The target was a gene transfer agent family protein from Devosia.

Target sequence: MSRSGKTPPLDWADGTYEFALGWGELSELQDACNAGPFVVLARLASSQWRIEDVATTIRLGLIGSGVDPAKALKLIKTYVEARPQDLVVNASFARGILETSIVGAPEEPPGEPKRRRAKKASD

Starting binder sequence: DAFRAFFRLSPKVRRKLLDIGLSYAPKFKDPEKLYDLMDSFMTGEISFEEFVDALRREARESDDEYWREFAREVLELFEEEEEEEEEEEEEEED

Folding the sequences together gives this model.
Amino acid sequence: MSRSGKTPPLDWADGTYEFALGWGELSELQDACNAGPFVVLARLASSQWRIEDVATTIRLGLIGSGVDPAKALKLIKTYVEARPQDLVVNASFARGILETSIVGAPEEPPGEPKRRRAKKASD
Amino acid sequence: DAFRAFFRLSPKVRRKLLDIGLSYAPKFKDPEKLYDLMDSFMTGEISFEEFVDALRREARESDDEYWREFAREVLELFEEEEEEEEEEEEEEED
């Protein structure tokens, strides 16, 4: 359960939040940033990000972990868009959120394709 | 959806693949080919086999030594994963 592509609770902005982008959020990120998730991640990792890469990643991360979309937008307006002095820190934060979501996303169930890959063995 | 092969990789393999991609991206003069390849695989535009075939071509044919190194490194990662899982479903049929 704890490995669902969701960050642990993190102190951010005015409180403690969990962040996760599921497939729907990753698809929305791609549309909003006009770039696939790897490109957005690479831009974040190399300090070549656009403001929208930062703001959208955090916003969708909040939404994907269960924060109400209106609240997520208000948090972004208050703590990202209104605080350009924090963009570098928030870019680093967005990178971590996006990496965690991509790396930790649940394995796609193969829909029972008989591959044996889905052996349950945690041992 | 269910055919997005990137997300059928284990989290450990995904982590390593991303690390390799991010490490090599700044070394390329034109990283757009890397971006397109990685995102095509991540979004399901290409299958695992298509991704591997593209890497095999780069490892064999690229004029860019960083591309050859990247491709070999990723292929080695997948070979390690395959050995650990020991999957041979195709042999099973009759």

All structures and binding outcomes described here were predicted by computation, and none was measured.

The first variant carried the binder replacements E85->A and E89->N, and the bottom line was no change in predicted binding. Both positions lay in helix 4. E85 had only grazed target K119, and neither new residue engaged the target, so these charges seemed dispensable. The starting binder remained the working design.

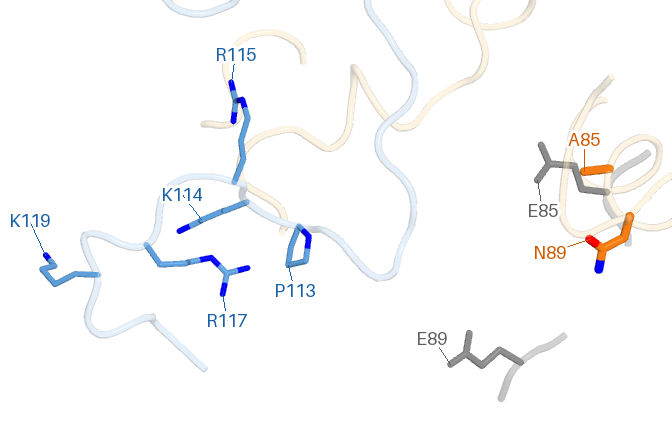
E85->A and E89->N near target R115, R117 and K119, with old side chains in gray, new ones in orange and target residues in blue. Here and below, any dashes link polar atoms that lie close in one sampled model; only those that persist from model to model count as bonds in the text.

For F7->W with I20->K, the computed verdict was neutral. In the binder's N-terminal loop, F7 had rested against target W23, I102 and A105. The larger tryptophan kept W23 and I102 and reached L26, but lost A105 and a backbone hydrogen bond to target E108 as the binder repositioned. Either aromatic ring appeared to suit this nonpolar patch. Position 20 stayed off the interface.

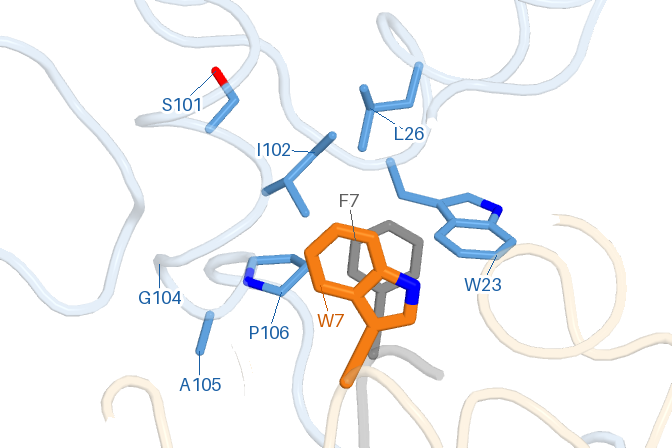
F7->W with target W23, L26, I102 and A105.

Modeled next were R4->Q and E89->D, which appeared to leave binding unaffected. Glutamine preserved the loop's contact with target W23 but, being uncharged, gave up the salt bridge to target E108. That ion pair therefore seemed to contribute little. Position 89 again made no lasting contact.

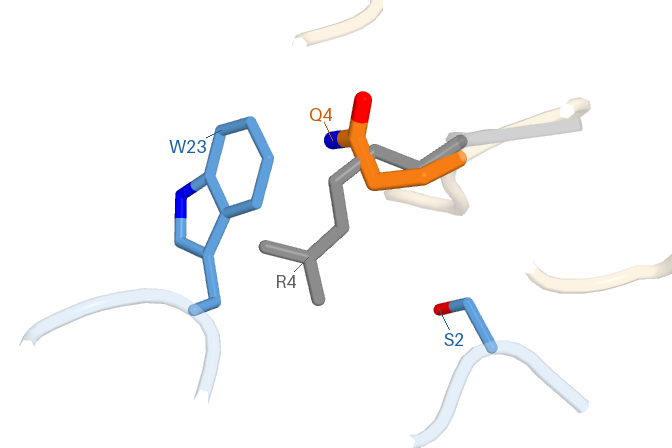
R4->Q with target S2 and W23, the old binder superimposed on the new pose.

The net result of D1->N, Y35->L and E87->A was unchanged predicted binding. Y35, in binder helix 2, had covered target F38, V39 and A42, whereas the smaller leucine reached only F38. Binder D39 picked up contact with V39. A nonpolar side chain beside F38 may have been sufficient, and the other two positions lay clear of the target.

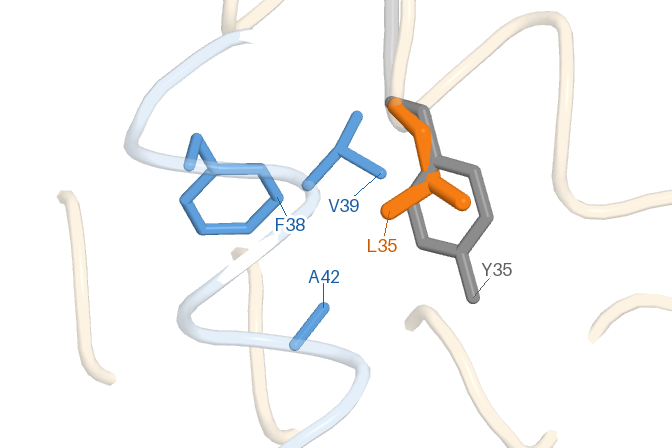
Y35->L with target F38, V39 and A42.

A variant combining A2->K, P11->V and T43->N was judged neutral in the prediction. P11, in helix 1, had leaned on target V103 and E107, while valine only brushed V103. Threonine and asparagine at position 43 of helix 2 both just skimmed target W23 and Q30, and position 2 made no contact. A few nearby contacts also lapsed without evident cost.

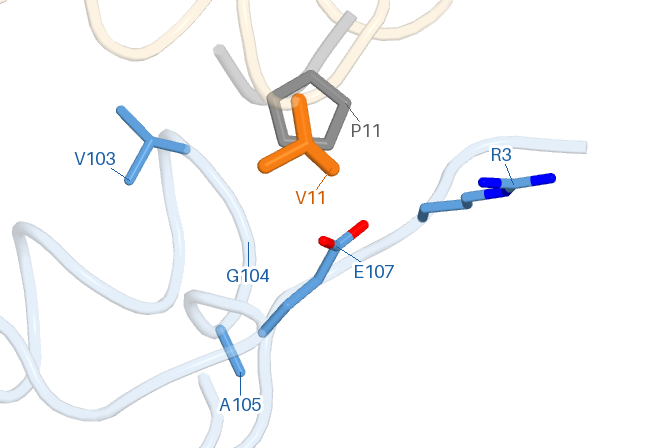
P11->V with target V103 and E107.

When F3->H, R4->H and M42->I were modeled together, they appeared to enhance binding. The contacts did not explain why. Position 3 stayed off the target, and H4 lost the arginine's interactions with target W23 and E108. In helix 2, M42 had nestled against target P37, F38 and I102, whereas isoleucine lightly met W23 and F38. Binder D39 gained contact with target P37 but lost a hydrogen bond to G36. No replacement could be credited alone, and all three entered the working design.

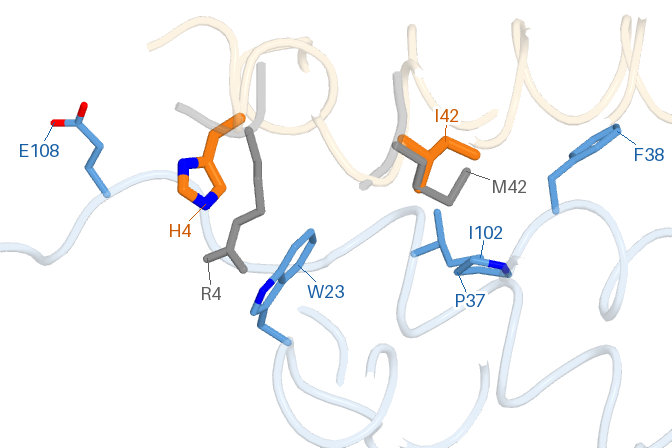
M42->I and R4->H with target W23, P37, F38, I102 and E108.

The bottom line on P11->F, L18->F and L22->R was much poorer predicted binding. The two helix 1 leucines had shared target F38 and L41, with L18 also reaching I102 and L22 reaching A42. In the altered pose, F18 exchanged I102 for V103, and R22 merely grazed target A45. F11 added contacts, including target R3 and G104. Extra bulk and a charge on this hydrophobic face probably spoiled the fit, although the effects were not separable.

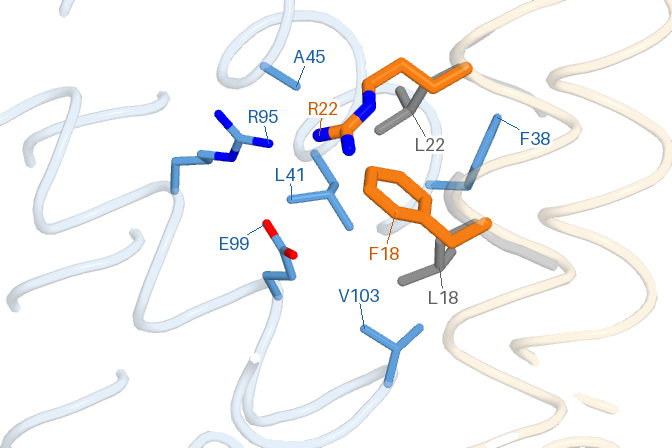
L18->F and L22->R with target F38, L41, A45 and V103, the old binder superimposed on the new pose.

For R8->F, P11->I and F48->I, the predicted effect on binding was neutral. Loop residue 8, previously free, now lay against target E108, while I11 weakened the contact with target V103. The binder moved, and its R14 lost a hydrogen bond to target I102. Position 48, in helix 3, remained off the interface. As with valine, an aliphatic residue seemed tolerable at position 11.

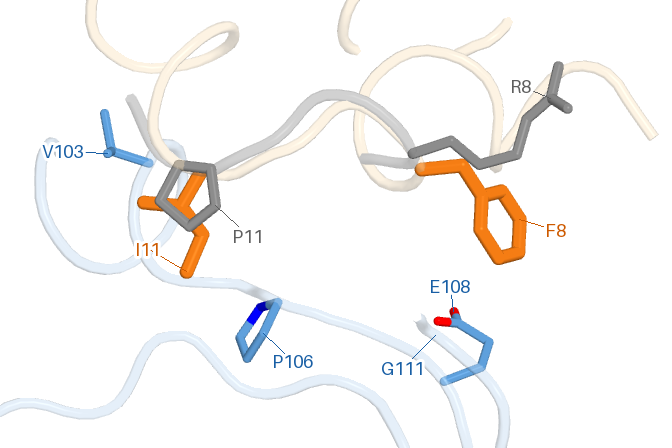
R8->F and P11->I with target V103 and E108, the old binder superimposed on the new pose.

The next model contained R8->M, E49->D and E82->Q, and binding appeared unaffected. M8 made only a glancing contact with target P110, and positions 49 and 82 touched the target neither before nor after. Binder L18 lost contact with target L41 without apparent penalty. Position 8 thus seemed to have no particular need for a charge.

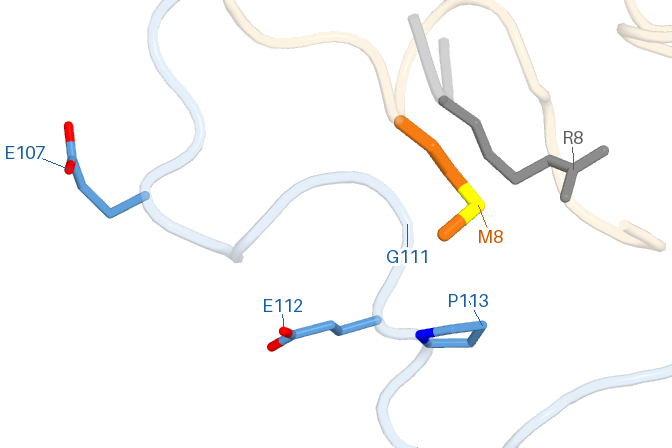
R8->M with target E107, G111, E112 and P113.

Overall, L18->A with M38->K gave far poorer predicted binding, and no reliable complex emerged. L18 and M38, from helices 1 and 2, had both pressed against target F38. Alanine would remove most of the side chain that also reached target L41 and I102, while lysine would bring a charge to an aromatic surface. Either could have accounted for the loss.

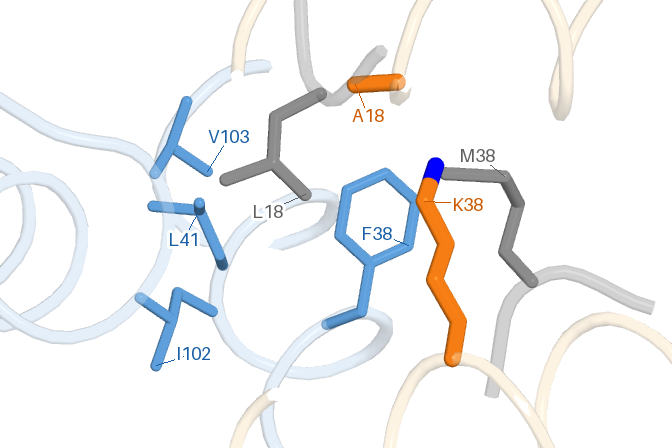
L18->A and M38->K with target F38, L41, I102 and V103.

The computed verdict on L9->E with L18->F was strongly destabilizing. Loop residue 9 lost only a faint contact with target E107, though it now carried the same charge as that residue. F18 kept target F38, L41 and I102 and added V103, but the binder was displaced and its Y35 left target A42. The ring may have been too bulky to seat properly, despite touching more of the target.

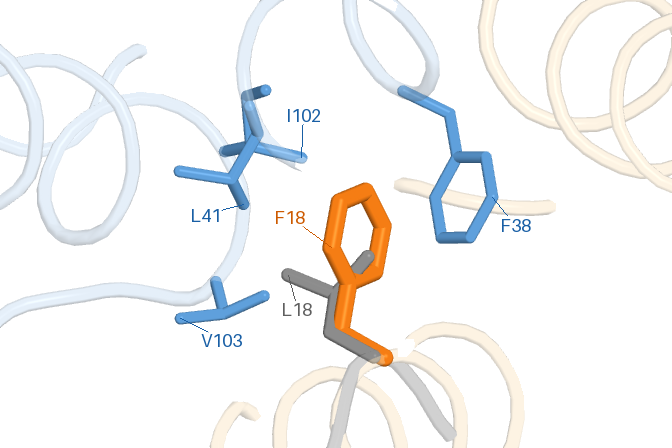
L18->F with target F38, L41, I102 and V103.

Modeling F7->L, S10->A and L18->F indicated greatly impaired binding. L7 retained target W23 but not A105, and A10 lost the serine's light contact with target E107. F18 again added V103, with a changed pose and Y35 separated from A42. L18->F was never tested alone, but its presence in three much poorer variants made it the likely common cause.

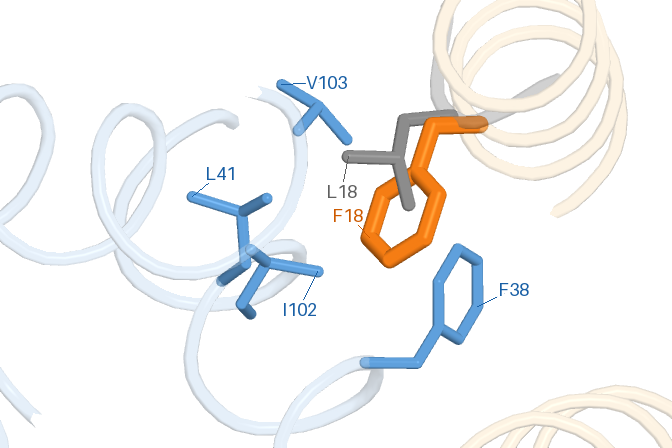
L18->F alongside target F38, L41, I102 and V103.

The outcome for F7->K, D39->M and E85->L was much poorer predicted binding, with no dependable placement of the binder. D39, in helix 2, had sat against target G36, P37 and F38 and hydrogen-bonded to the backbone of F38 and V39. Its carboxylate probably capped the start of that target helix, which methionine could not do. Lysine at position 7 would also put a charge where a ring had met target W23. E85 had been off the interface.

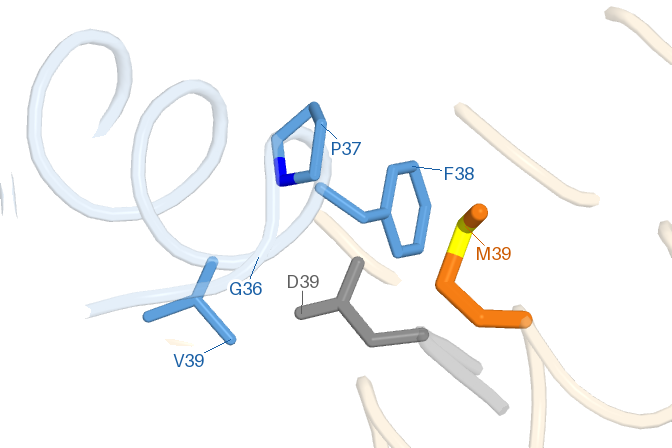
D39->M with target G36, P37, F38 and V39.

A variant with F6->L, Y35->K and D39->G was predicted to be strongly destabilizing for binding, and its pose was unresolved. Binder F6 had contacted target I102, and Y35 had covered target F38, V39 and A42. Lysine was presumably a worse match for that surface than the leucine tolerated earlier, and glycine had no side chain to supply the hydrogen bonds of D39. The individual contributions remained unknown.

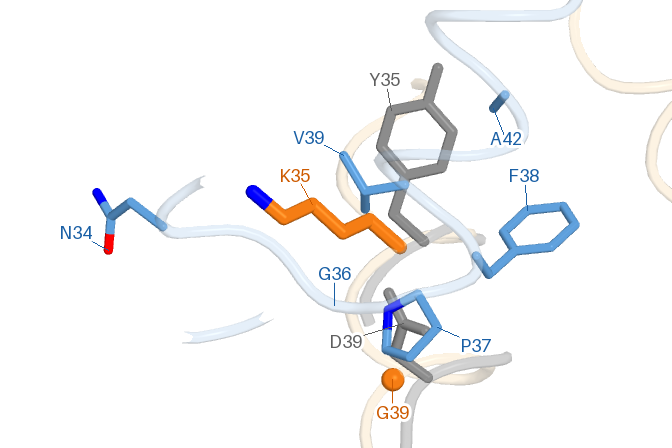
Y35->K and D39->G with target G36, F38, V39 and A42, the variant superimposed on the earlier design's pose.

Modeled in this case were R14->Y, M38->V and D39->I, which appeared to impair binding severely. No trustworthy complex was obtained. R14, in helix 1, had hydrogen-bonded to the backbone of target I102, V103 and A105, a network that tyrosine could hardly reproduce. Valine would have less reach toward target F38, and isoleucine could not cap a helix. Every replacement of D39 had accompanied a large loss, though always alongside other interface changes.

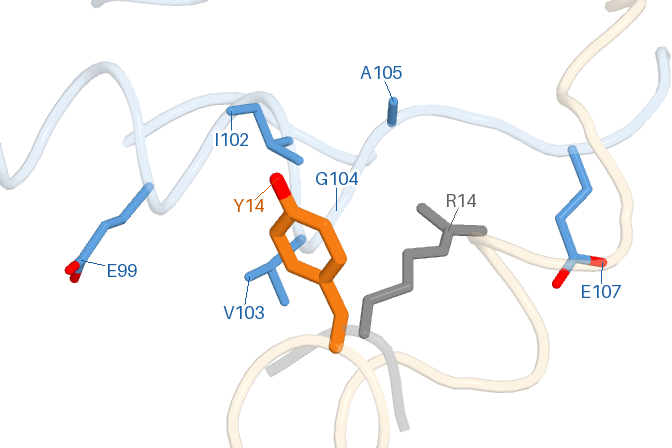
R14->Y with target I102, V103 and A105, the variant superimposed on the earlier design's pose.

The bottom line on T43->M with W67->M was improved predicted binding. T43 had only skimmed target W23, Q30 and P37, whereas the longer methionine settled against L26, S27 and P37. The binder adjusted its position, and its L34 left target F38. Better nonpolar coverage was a plausible cause, consistent with the lack of gain from asparagine. However, position 67 in helix 4, although not touching the target, may have acted through the fold. Both replacements joined the working design.

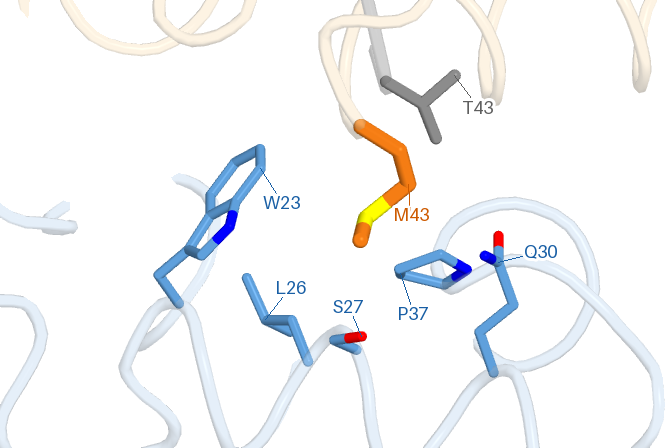
T43->M with target L26, S27 and P37.

For A5->D, R14->K and G21->L, the predicted verdict was strongly destabilizing. K14 kept the hydrogen bond to the backbone of target I102 but lost the one to V103. In helix 1, leucine made fuller contact with target F38 than G21 had, but the binder moved, its L22 leaving F38 and L41 and its L18 leaving I102 for E99 and V103. Crowding at position 21, reduced hydrogen bonding or both may have been responsible. Position 5 stayed off the target.

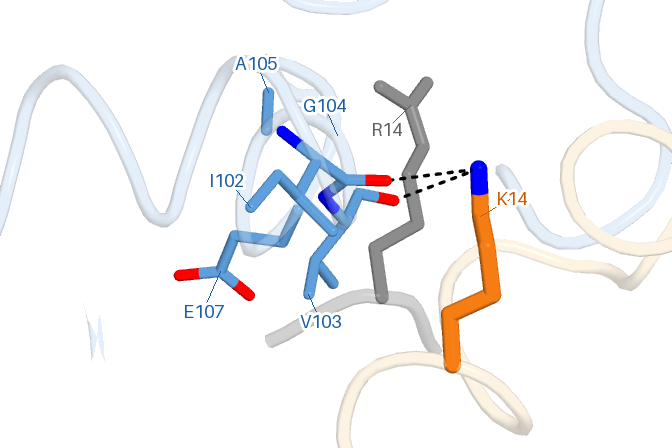
R14->K with target I102, V103 and A105.

The best design carried F3->H, R4->H, M42->I, T43->M and W67->M. Its predicted binding was far better than that of the starting binder, and its interface was modeled with confidence.

Final binder sequence: DAHHAFFRLSPKVRRKLLDIGLSYAPKFKDPEKLYDLMDSFIMGEISFEEFVDALRREARESDDEYMREFAREVLELFEEEEEEEEEEEEEEED

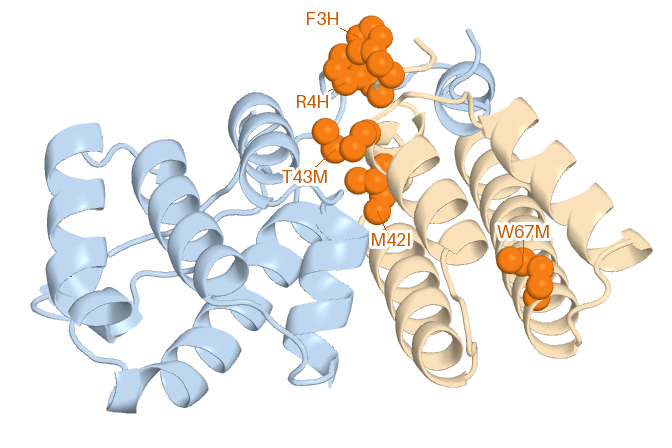
The whole final complex, with the target in pale blue, the binder in pale orange and side chains that differ from the start as orange spheres.

The predictions favored a closely fitted hydrophobic surface around target F38, L41 and A42, formed by leucines at binder positions 18 and 22, methionine at 38, and tyrosine or leucine at 35. They also favored an aromatic residue at 7 against target W23, with F6 beside target I102, and a long nonpolar side chain at 43 reaching target L26, S27 and P37. Two polar anchors appeared worth keeping: aspartate at 39 for the backbone of target F38 and V39, and arginine at 14 for that of I102 and V103. Binder R15 formed a salt bridge with target E99 but was never varied.

Although every replacement was tested in combination, the predictions argued against enlarging or shrinking L18, adding bulk at G21, removing either anchor, or placing a positive charge at positions 7, 22, 35 or 38. Binder positions 4 and 8 and the acidic residues tested in helix 4 were tolerant, and added contacts were not favored when they came with displacement of the helix 1 leucine face.